The binder covers a patch of rare lipoprotein A from Enterobacterales where several β-strands, one face of a helix and neighboring loops meet. This surface offers exposed backbone groups alongside hydrophobic and polar side chains.

The target sequence is: MSAPAAAASGRFVVQVGAVSDQTRAQQYQQRLSQQFSVPGRVIQNGAVWRIQLGPFASKAEASALQQRLQTEAQLQSFIASAQ

The starting binder, a nanobody (VHH), is: QVQLVESGGGLVQAGGSLRLSCAASGRTFSIISTGWFRQAQGKEREFVATIIRLLSSTYYTNSVKGRFTISRDDATNTVYLQMNSLKPEDTAIYYCAASQYIGDGYDSALSGLYYWGQGTQVTVSS

The two are predicted to dock like this:
């Protein structure tokens, strides 16, 4: 039995978008996680798949990534609860 | 603020072509995603095509693949939808939508962050 370590470790995520295609969402998440050296996830919400980076233990860590996304990729994002 | 203005709609015979334009003005440097949506009379709005700057990627709904091409002209902040081999089933109001987030317009959590144009009518007669 494996533990859901990612679900237990952080309170904040950085959401960069959502799309209606799971495969595209996973591709975007994986590319961004690789580029910024952070974990990420894709969460279904109704008809869309949210693209999130993290989770992070602190809002400060999430904000630092948000600023990197803006400056390095010109990508807007928002911080949300990992729940 | 971002404003979107669609143009290029009209009446065309089946098999014909139209090119729709979506000109953006305002704070356009923040736009990451631009897409086209359409709504036929009595139907829900549906996704047609999107172009996402960050990943240099385009995506199309299945019914338009091979016939429609979305493109972007950065110099004029304009996104185009080239529609070839038009069918009566393509008749709809076509809307342009843009976002500062990665998206294709179906995201209810981000719906308030999309800018929408007023729409342009495309009518395809047989």
């Amino acid at each position: 039995m494996s533990a859901p370590a990612a679900a237990a470790s952080g309170r904040f995520v950085v959401q960069v978008g959502a799309v209606s295609d799971q495969t595209r969402a996973q591709q975007y998440q994986q590319r961004l996680s690789q580029q910024f050296s952070v974990p990420g996830r894709v969460i279904q919400n109704g008809a869309v798949w949210r693209i999130q980076l993290g989770p992070f233990a602190s809002k400060a860590e999430a904000s630092a990534l948000q600023q990197r996304l803006q400056t390095e990729a010109q990508l807007q994002s928002f911080i949300a609860s990992a729940q | 603020q971002v404003q979107l203005v669609e143009s290029g709609g009209g009446l065309v015979q089946a098999g014909g072509s139209l090119r729709l334009s979506c000109a953006a003005s305002g704070r356009t440097f923040s736009i990451i995603s631009t897409g086209w949506f359409r709504q036929a009379q009595g139907k829900e709005r549906e996704f047609v095509a999107t172009i996402i700057r960050l990943l240099s990627s385009t995506y199309y709904t299945n019914s338009v693949k091979g016939r429609f091409t979305i493109s972007r002209d950065d110099a004029t902040n304009t996104v185009y939808l080239q529609m070839n081999s038009l069918k009566p089933e393509d008749t709809a109001i076509y809307y342009c939508a843009a976002s500062q987030y990665i998206g294709d317009g179906y995201d209810s959590a981000l719906s308030g962050l999309y800018y929408w144009g007023q729409g342009t009518q495309v009518t395809v007669s047989s």

Residues are numbered sequentially along each chain, not by an antibody scheme. Every structure and every change in binding here comes from prediction rather than measurement. All swaps are in the binder, within its three binding loops, CDR1 to CDR3. Each design is compared with the parent sequence, the best one so far, which is initially the starting binder.

What happens with p.Ile102Pro and p.Asp104Leu in CDR3? Ile102 makes backbone hydrogen bonds with target Val16 and Ala18 and rests against Tyr28 and Leu75, while Asp104 touches target Val19 and hydrogen-bonds to Ser20. The design is predicted to bind far worse, with no reliable placement on the target. Proline lacks a backbone NH and leucine's side chain cannot hydrogen-bond, so either could undo this polar attachment.

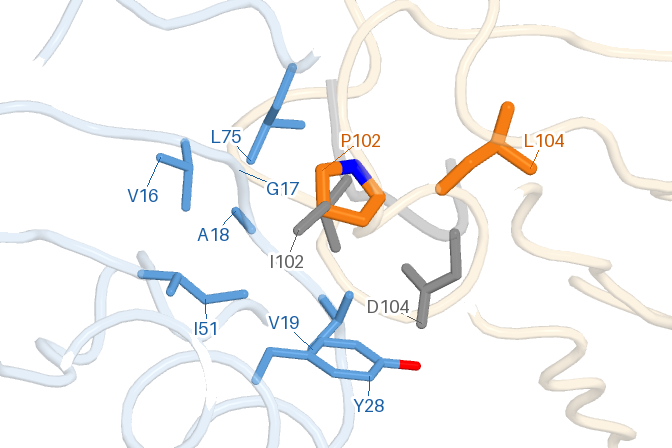
The p.Ile102Pro and p.Asp104Leu variant is overlaid on the parent's pose, with old side chains gray, new ones orange and target residues, including Val16, Ala18 and Tyr28, blue. Dashes in these pictures mark polar contacts in a single prediction; the text goes by what most predictions agree on, which may be fewer bonds.

Do p.Ser30Arg in CDR1 and p.Ser108Pro in CDR3 make a difference? Neither serine has a lasting target contact. Predicted binding is essentially unchanged, and the parent sequence stays. Arg30 only grazes target Gln74 and Pro108 finds no steady partner, suggesting that both positions are peripheral.

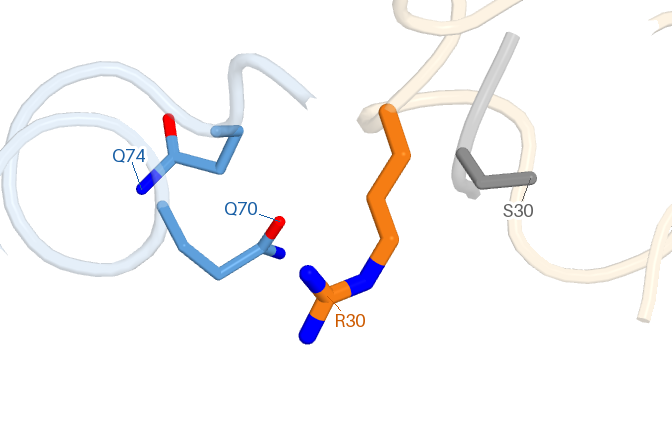
The p.Ser30Arg swap is shown with target Gln70 and Gln74.

How do p.Tyr101Asn and p.Leu110His fare in CDR3? Tyr101 lies against target Val16, Gln76, Ser77 and Phe78, and Leu110 against target Gly17 and Phe78. The pair is predicted to impair binding. The bound arrangement is uncertain, but two more polar side chains would plausibly cover the area around target Phe78 less well.

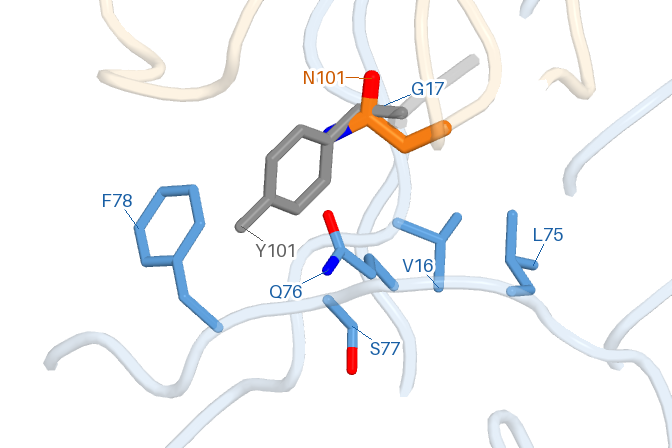
The p.Tyr101Asn swap appears beside target Val16, Gln76 and Phe78.

What follows from p.Arg53Met and p.Ile102Val? Arg53 in CDR2 brushes target Gln74, whereas Ile102 pairs with the target strand and reaches Tyr28 and Leu75. The modelled interaction gets much weaker, and no dependable pose emerges. Valine can make the same backbone bonds but is a carbon shorter, so poorer hydrophobic filling is one possible cause, and losing the arginine is another.

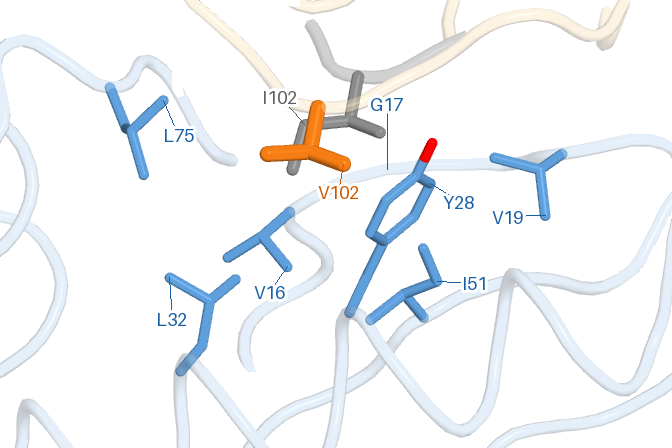
The p.Ile102Val swap is drawn among target Val16, Tyr28, Ile51 and Leu75.

What do p.Ser57Tyr and p.Gln100Arg do? Ser57 in CDR2 hydrogen-bonds to target Tyr28, and Gln100 in CDR3 leans on target Gln76. This design is predicted to bind far better and becomes the parent sequence. Tyr57 spreads across target Val19, Asp21, Arg24 and Tyr28 and hydrogen-bonds to the Ser20 backbone, while Arg100 pairs backbone to backbone with target Gln76. Binder Leu54 and Leu55 also gain backbone hydrogen bonds to the target helix. The ring probably fills space that serine leaves open, although the two swaps cannot be credited separately.

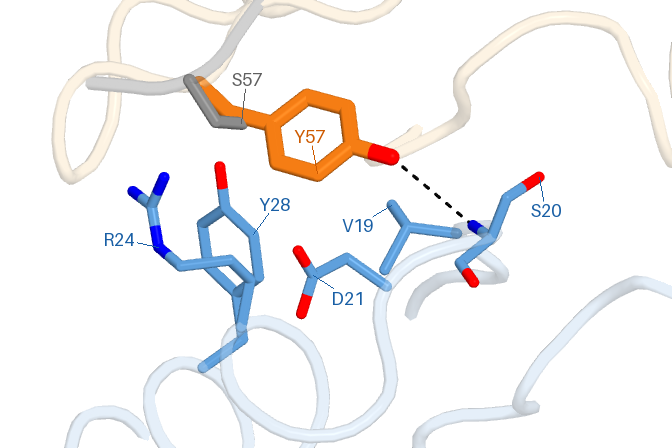
The p.Ser57Tyr swap is shown near target Val19, Asp21, Arg24 and Tyr28, with the old binder overlaid on the new pose.

How does this parent respond to p.Leu55Lys and p.Ser99Lys? Leu55 in CDR2 contacts target Gln27 and Tyr28, and its backbone bonds to target Arg24. Ser99 in CDR3 just reaches target Gln76. The change is computed to be strongly unfavorable, leaving the pose unresolved. Added positive charge near target Arg24 and Arg31 may be part of the reason.

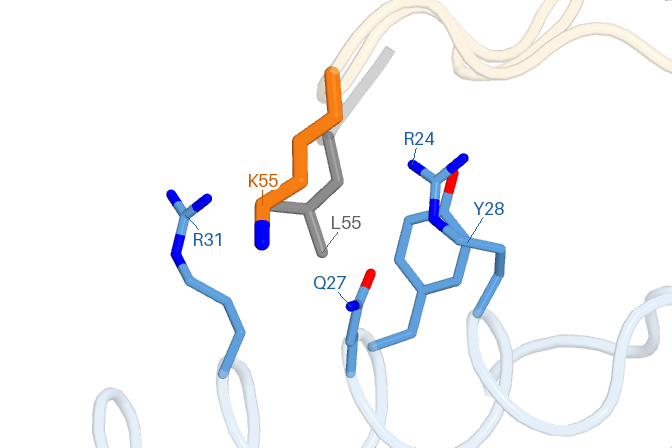
The p.Leu55Lys swap is overlaid on the parent's pose beside target Arg24, Gln27, Tyr28 and Arg31.

What is the effect of p.Tyr57His with p.Tyr101Asn? Tyr57 spans the target's Val19 and helix, while Tyr101 covers target Val16, Gly17 and Phe78 and hydrogen-bonds to Gln15 and Gly17. The swaps are predicted to weaken binding. His57 contacts only the helix, bonding to target Gln27 and Tyr28, and Asn101 bonds to the target Gln76 backbone. These new hydrogen bonds apparently do not repay the loss of the larger rings.

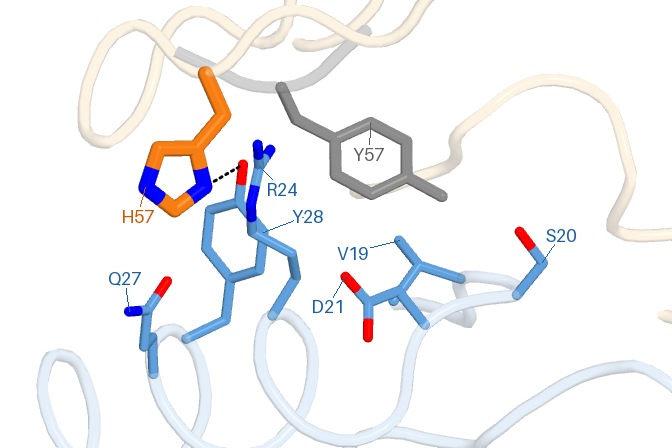
The p.Tyr57His swap appears with target Val19, Arg24, Gln27 and Tyr28.

Where do p.Phe29Thr and p.Asp104Ser lead? Phe29 in CDR1 rests on target Gln74, and Asp104 hydrogen-bonds to both the backbone and side chain of target Ser20. The design is predicted to bind much worse and cannot be placed with confidence. Serine may be too short to reproduce the carboxylate's bonds, though the missing phenyl ring could also matter.

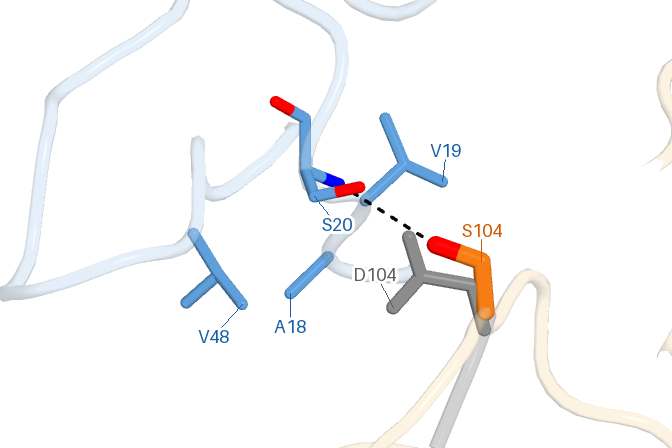
The p.Asp104Ser swap is drawn beside target Ala18, Val19 and Ser20.

What comes of two tryptophans, p.Leu55Trp and p.Tyr101Trp? Leu55 sits on target Gln27 and Tyr28, and Tyr101 bonds to target Gln15 and Gly17. The modelled interaction gets far weaker. Trp55 lies farther along the helix, on target Tyr28, Arg31 and Leu32, and binder Leu54 loses its hold on Tyr28. Trp101 touches target Val16, Gln76 and Ser77 without tyrosine's hydrogen bonds. The extra bulk seems to displace existing contacts.

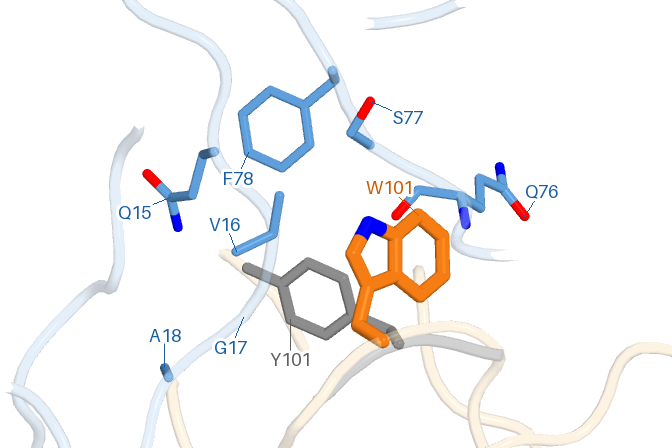
The p.Tyr101Trp swap is shown with target Gln15, Val16, Gln76 and Phe78.

What if p.Asp104Ser is paired with p.Leu110Thr? Asp104 holds target Ser20, and Leu110 meets target Phe78. The combination is predicted to impair binding severely, with no trustworthy pose to inspect. Every replacement of Asp104 so far accompanies a large loss, which suggests that its carboxylate matters, but each comes with a second swap.

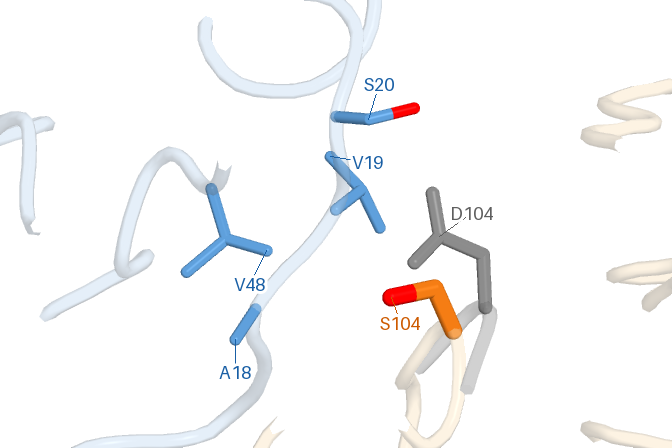
The p.Asp104Ser swap appears near target Val19, Ser20 and Val48.

How do p.Gly103Ile and p.Leu113Gly play out in CDR3? Gly103 lightly touches target Ala18 and Val19, and Leu113 lies against target Gln76. The pair is predicted to improve binding and is carried into the parent sequence. Ile103 still only skims the same residues, and Gly113 has no stable contact. Binder Ile102 now reaches target Ile51, while Tyr101 moves from target Gln15, Val16 and Gly17 to Gln76 and Ser77. The benefit may therefore be indirect, through the shape of the loop.

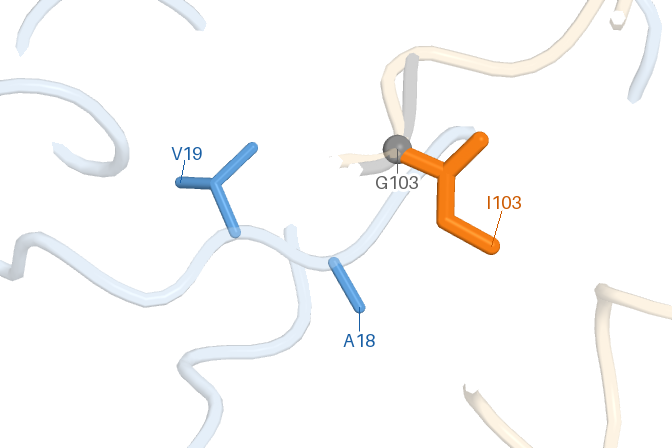
The p.Gly103Ile swap is drawn with target Ala18 and Val19.

Do p.Ser33Thr and p.Thr34Val in CDR1 alter the picture? Neither original residue is in steady contact with the target. The swaps are computed to be highly unfavorable. The new residues also stay clear, yet binder Leu54 and Arg100 lose their backbone bonds to target Tyr28 and Gln76, respectively. Direct contacts do not explain this, so perhaps these positions support the binding loops.

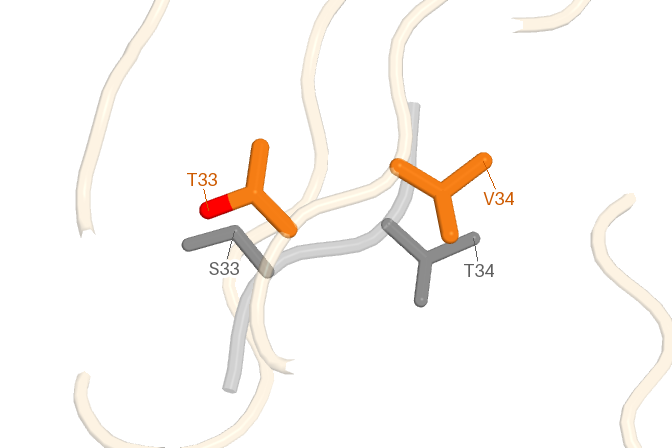
The p.Ser33Thr and p.Thr34Val swaps are shown with no target residue near enough to draw.

What about p.Ile32Leu and p.Ala109Leu? Binder Ile32 in CDR1 contacts target Leu75, and Ala109 in CDR3 contacts target Phe78. The modelled interaction stays about level, and the parent sequence is kept. Leu109 adds target Arg50 and Tyr57 gains hydrogen bonds, but the binder's Leu32 scarcely reaches target Leu75 and Leu54 leaves target Tyr28. Gains and losses may cancel.

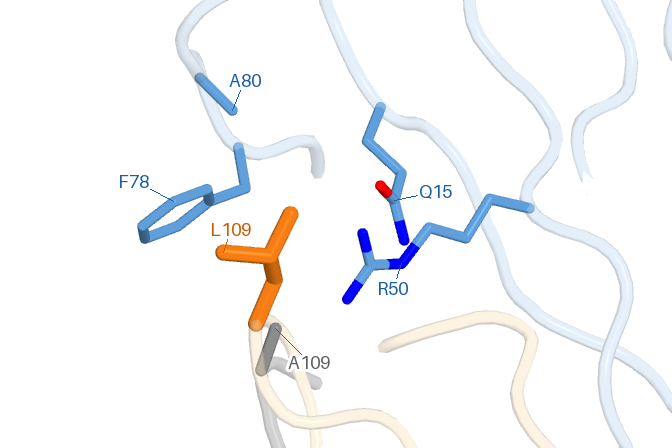
The p.Ala109Leu swap appears beside target Arg50 and Phe78.

How does a design with p.Phe29Ser and p.Tyr57Ser compare? Phe29 lies on target Gln74, and Tyr57 on target Val19, Asp21 and Arg24. It is predicted to bind worse. Ser29 makes only glancing contact, and Ser57 returns to its original hydrogen bond with target Tyr28. Reduced aromatic coverage at either site is a likely explanation.

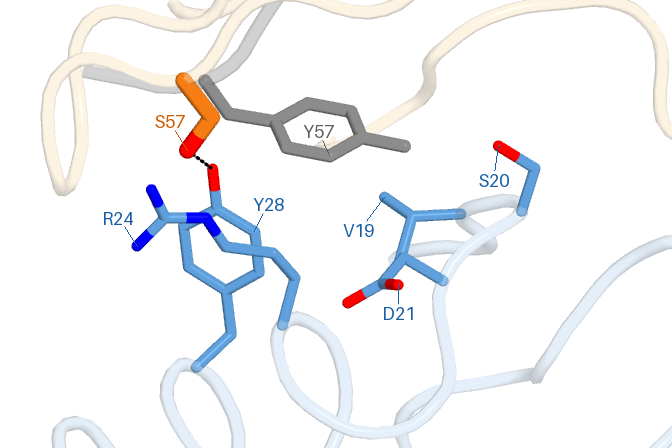
The p.Tyr57Ser swap is shown with target Val19, Asp21, Arg24 and Tyr28.

What results from the adjacent swaps p.Ile102Leu and p.Ile103Trp? Ile102 bonds to target Val16 and Ala18 and nestles among Tyr28, Ile51 and Leu75, while Ile103 skims target Ala18 and Val19. They are predicted to weaken binding greatly. Leu102 keeps target Ala18 and Leu75 and adds Gly17, but loses Val16, Tyr28 and Ile51. Trp103 gains nothing. Together with the proline and valine results, this suggests that the site suits isoleucine's particular length and branching.

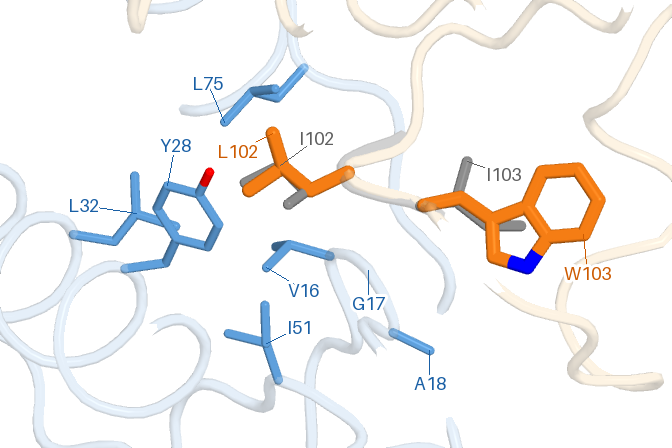
The p.Ile102Leu and p.Ile103Trp swaps are drawn among target Val16, Ala18, Tyr28 and Leu75.

Which way does binding go with p.Ile52Asn and p.Ala109Leu? Ile52 in CDR2 grazes target Val19 and Tyr28, and Ala109 touches target Phe78. The modelled interaction becomes much weaker. Asn52 settles against target Tyr28, but Leu109 has no lasting partner and Tyr57 loses target Val19. Because p.Ala109Leu is tolerated in an earlier pairing, the polar residue at position 52 is the likelier cause.

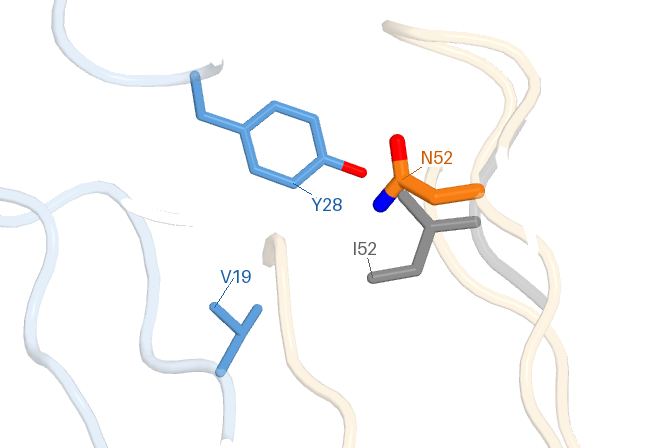
The p.Ile52Asn swap appears with target Val19 and Tyr28.

What do p.Leu54Phe and p.Leu55His bring to CDR2? Both leucines lie on target Tyr28, with backbone bonds from Leu54 to that tyrosine and from Leu55 to target Arg24. The pair is computed to be unfavorable. Phe54 preserves its Tyr28 contacts and adds target Leu32, whereas His55 trades leucine's contacts for target Arg31. That exchange may account for the loss.

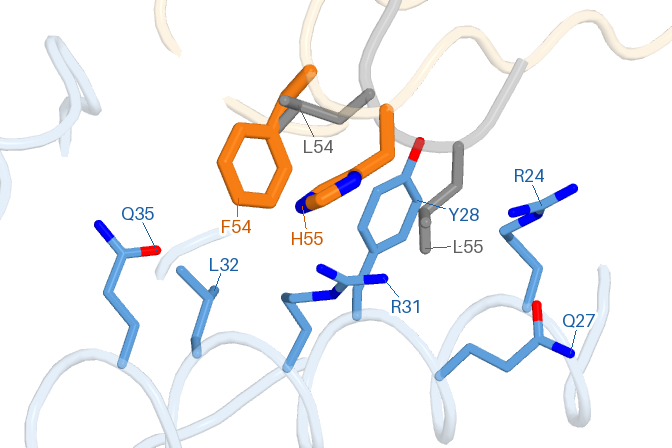
The p.Leu54Phe and p.Leu55His swaps are shown along target Arg24, Tyr28, Arg31 and Leu32.

How do p.Ser30Trp and p.Leu54Asn affect the complex? Ser30 brushes target Gln74, and Leu54 both touches and bonds to target Tyr28. The design is predicted to bind far worse. Trp30 makes no steady contact, Asn54 merely grazes target Gln74, and Arg100 loses its backbone bond to target Gln76. A small amide is probably a poor substitute for leucine against an aromatic ring.

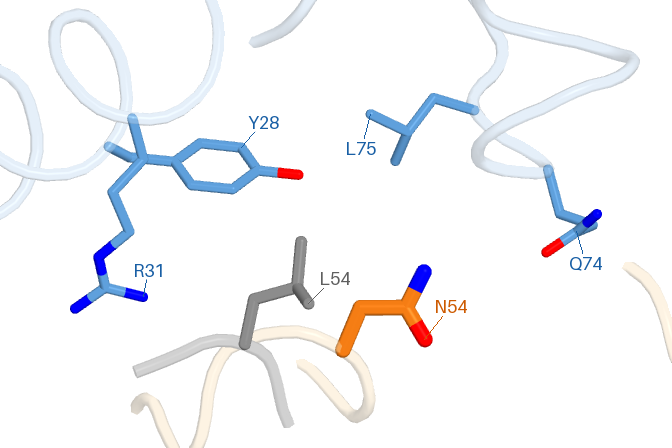
The p.Leu54Asn swap is drawn near target Tyr28, Arg31 and Gln74.

What happens with p.Leu54Val and p.Ile103Leu? Leu54 engages target Tyr28, and Ile103 lightly meets target Ala18 and Val19. These swaps are predicted to impair binding sharply. Leu103 rests on target Ala18, but Val54 loses target Tyr28 and only skims Arg31 and Leu75. Position 54 seems to need reach as well as hydrophobicity, since phenylalanine keeps that contact while valine and asparagine do not.

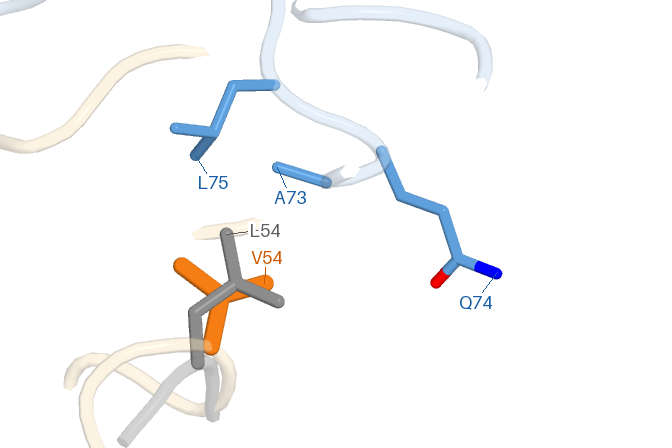
The p.Leu54Val swap is shown near target Ala73, Gln74 and Leu75, with the old binder overlaid on the new pose.

The best design overall carries p.Ser57Tyr, p.Gln100Arg, p.Gly103Ile and p.Leu113Gly. It is predicted to bind far better than the starting binder, and its interface is modelled with confidence.

Its sequence is: QVQLVESGGGLVQAGGSLRLSCAASGRTFSIISTGWFRQAQGKEREFVATIIRLLSYTYYTNSVKGRFTISRDDATNTVYLQMNSLKPEDTAIYYCAASRYIIDGYDSALSGGYYWGQGTQVTVSS

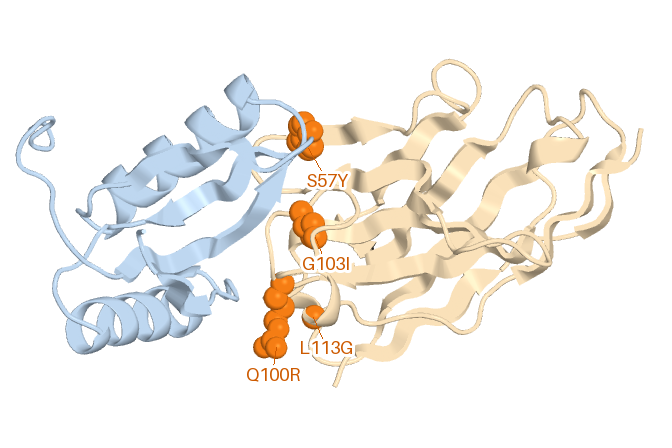
The whole final complex has the target in pale blue, the binder in pale orange and the side chains that differ from the start as orange spheres.

The predictions favor a binder whose CDR3 pairs with the target backbone at Val16, Ala18 and Gln76. Within that loop, they favor isoleucine at 102 to fit among target Tyr28, Ile51 and Leu75, aspartate at 104 to bond to target Ser20, tyrosine at 101 beside target Gln76 and Ser77, and leucine at 110 over target Phe78. In CDR2, they favor leucines at 54 and 55 against target Tyr28, and tyrosine at 57 bridging target Val19, Asp21 and Arg24. Because the swaps come in pairs, these individual preferences are inferences, and Tyr57 is best kept with Arg100, as is Ile103 with Gly113.

The predictions disfavor proline or a reshaped side chain at binder position 102, loss of the carboxylate at 104, polar replacements at 52, 54, 55 or 110, and paired tryptophans at 55 and 101. They also argue for leaving binder Ser33 and Thr34 alone, even though neither holds the target directly.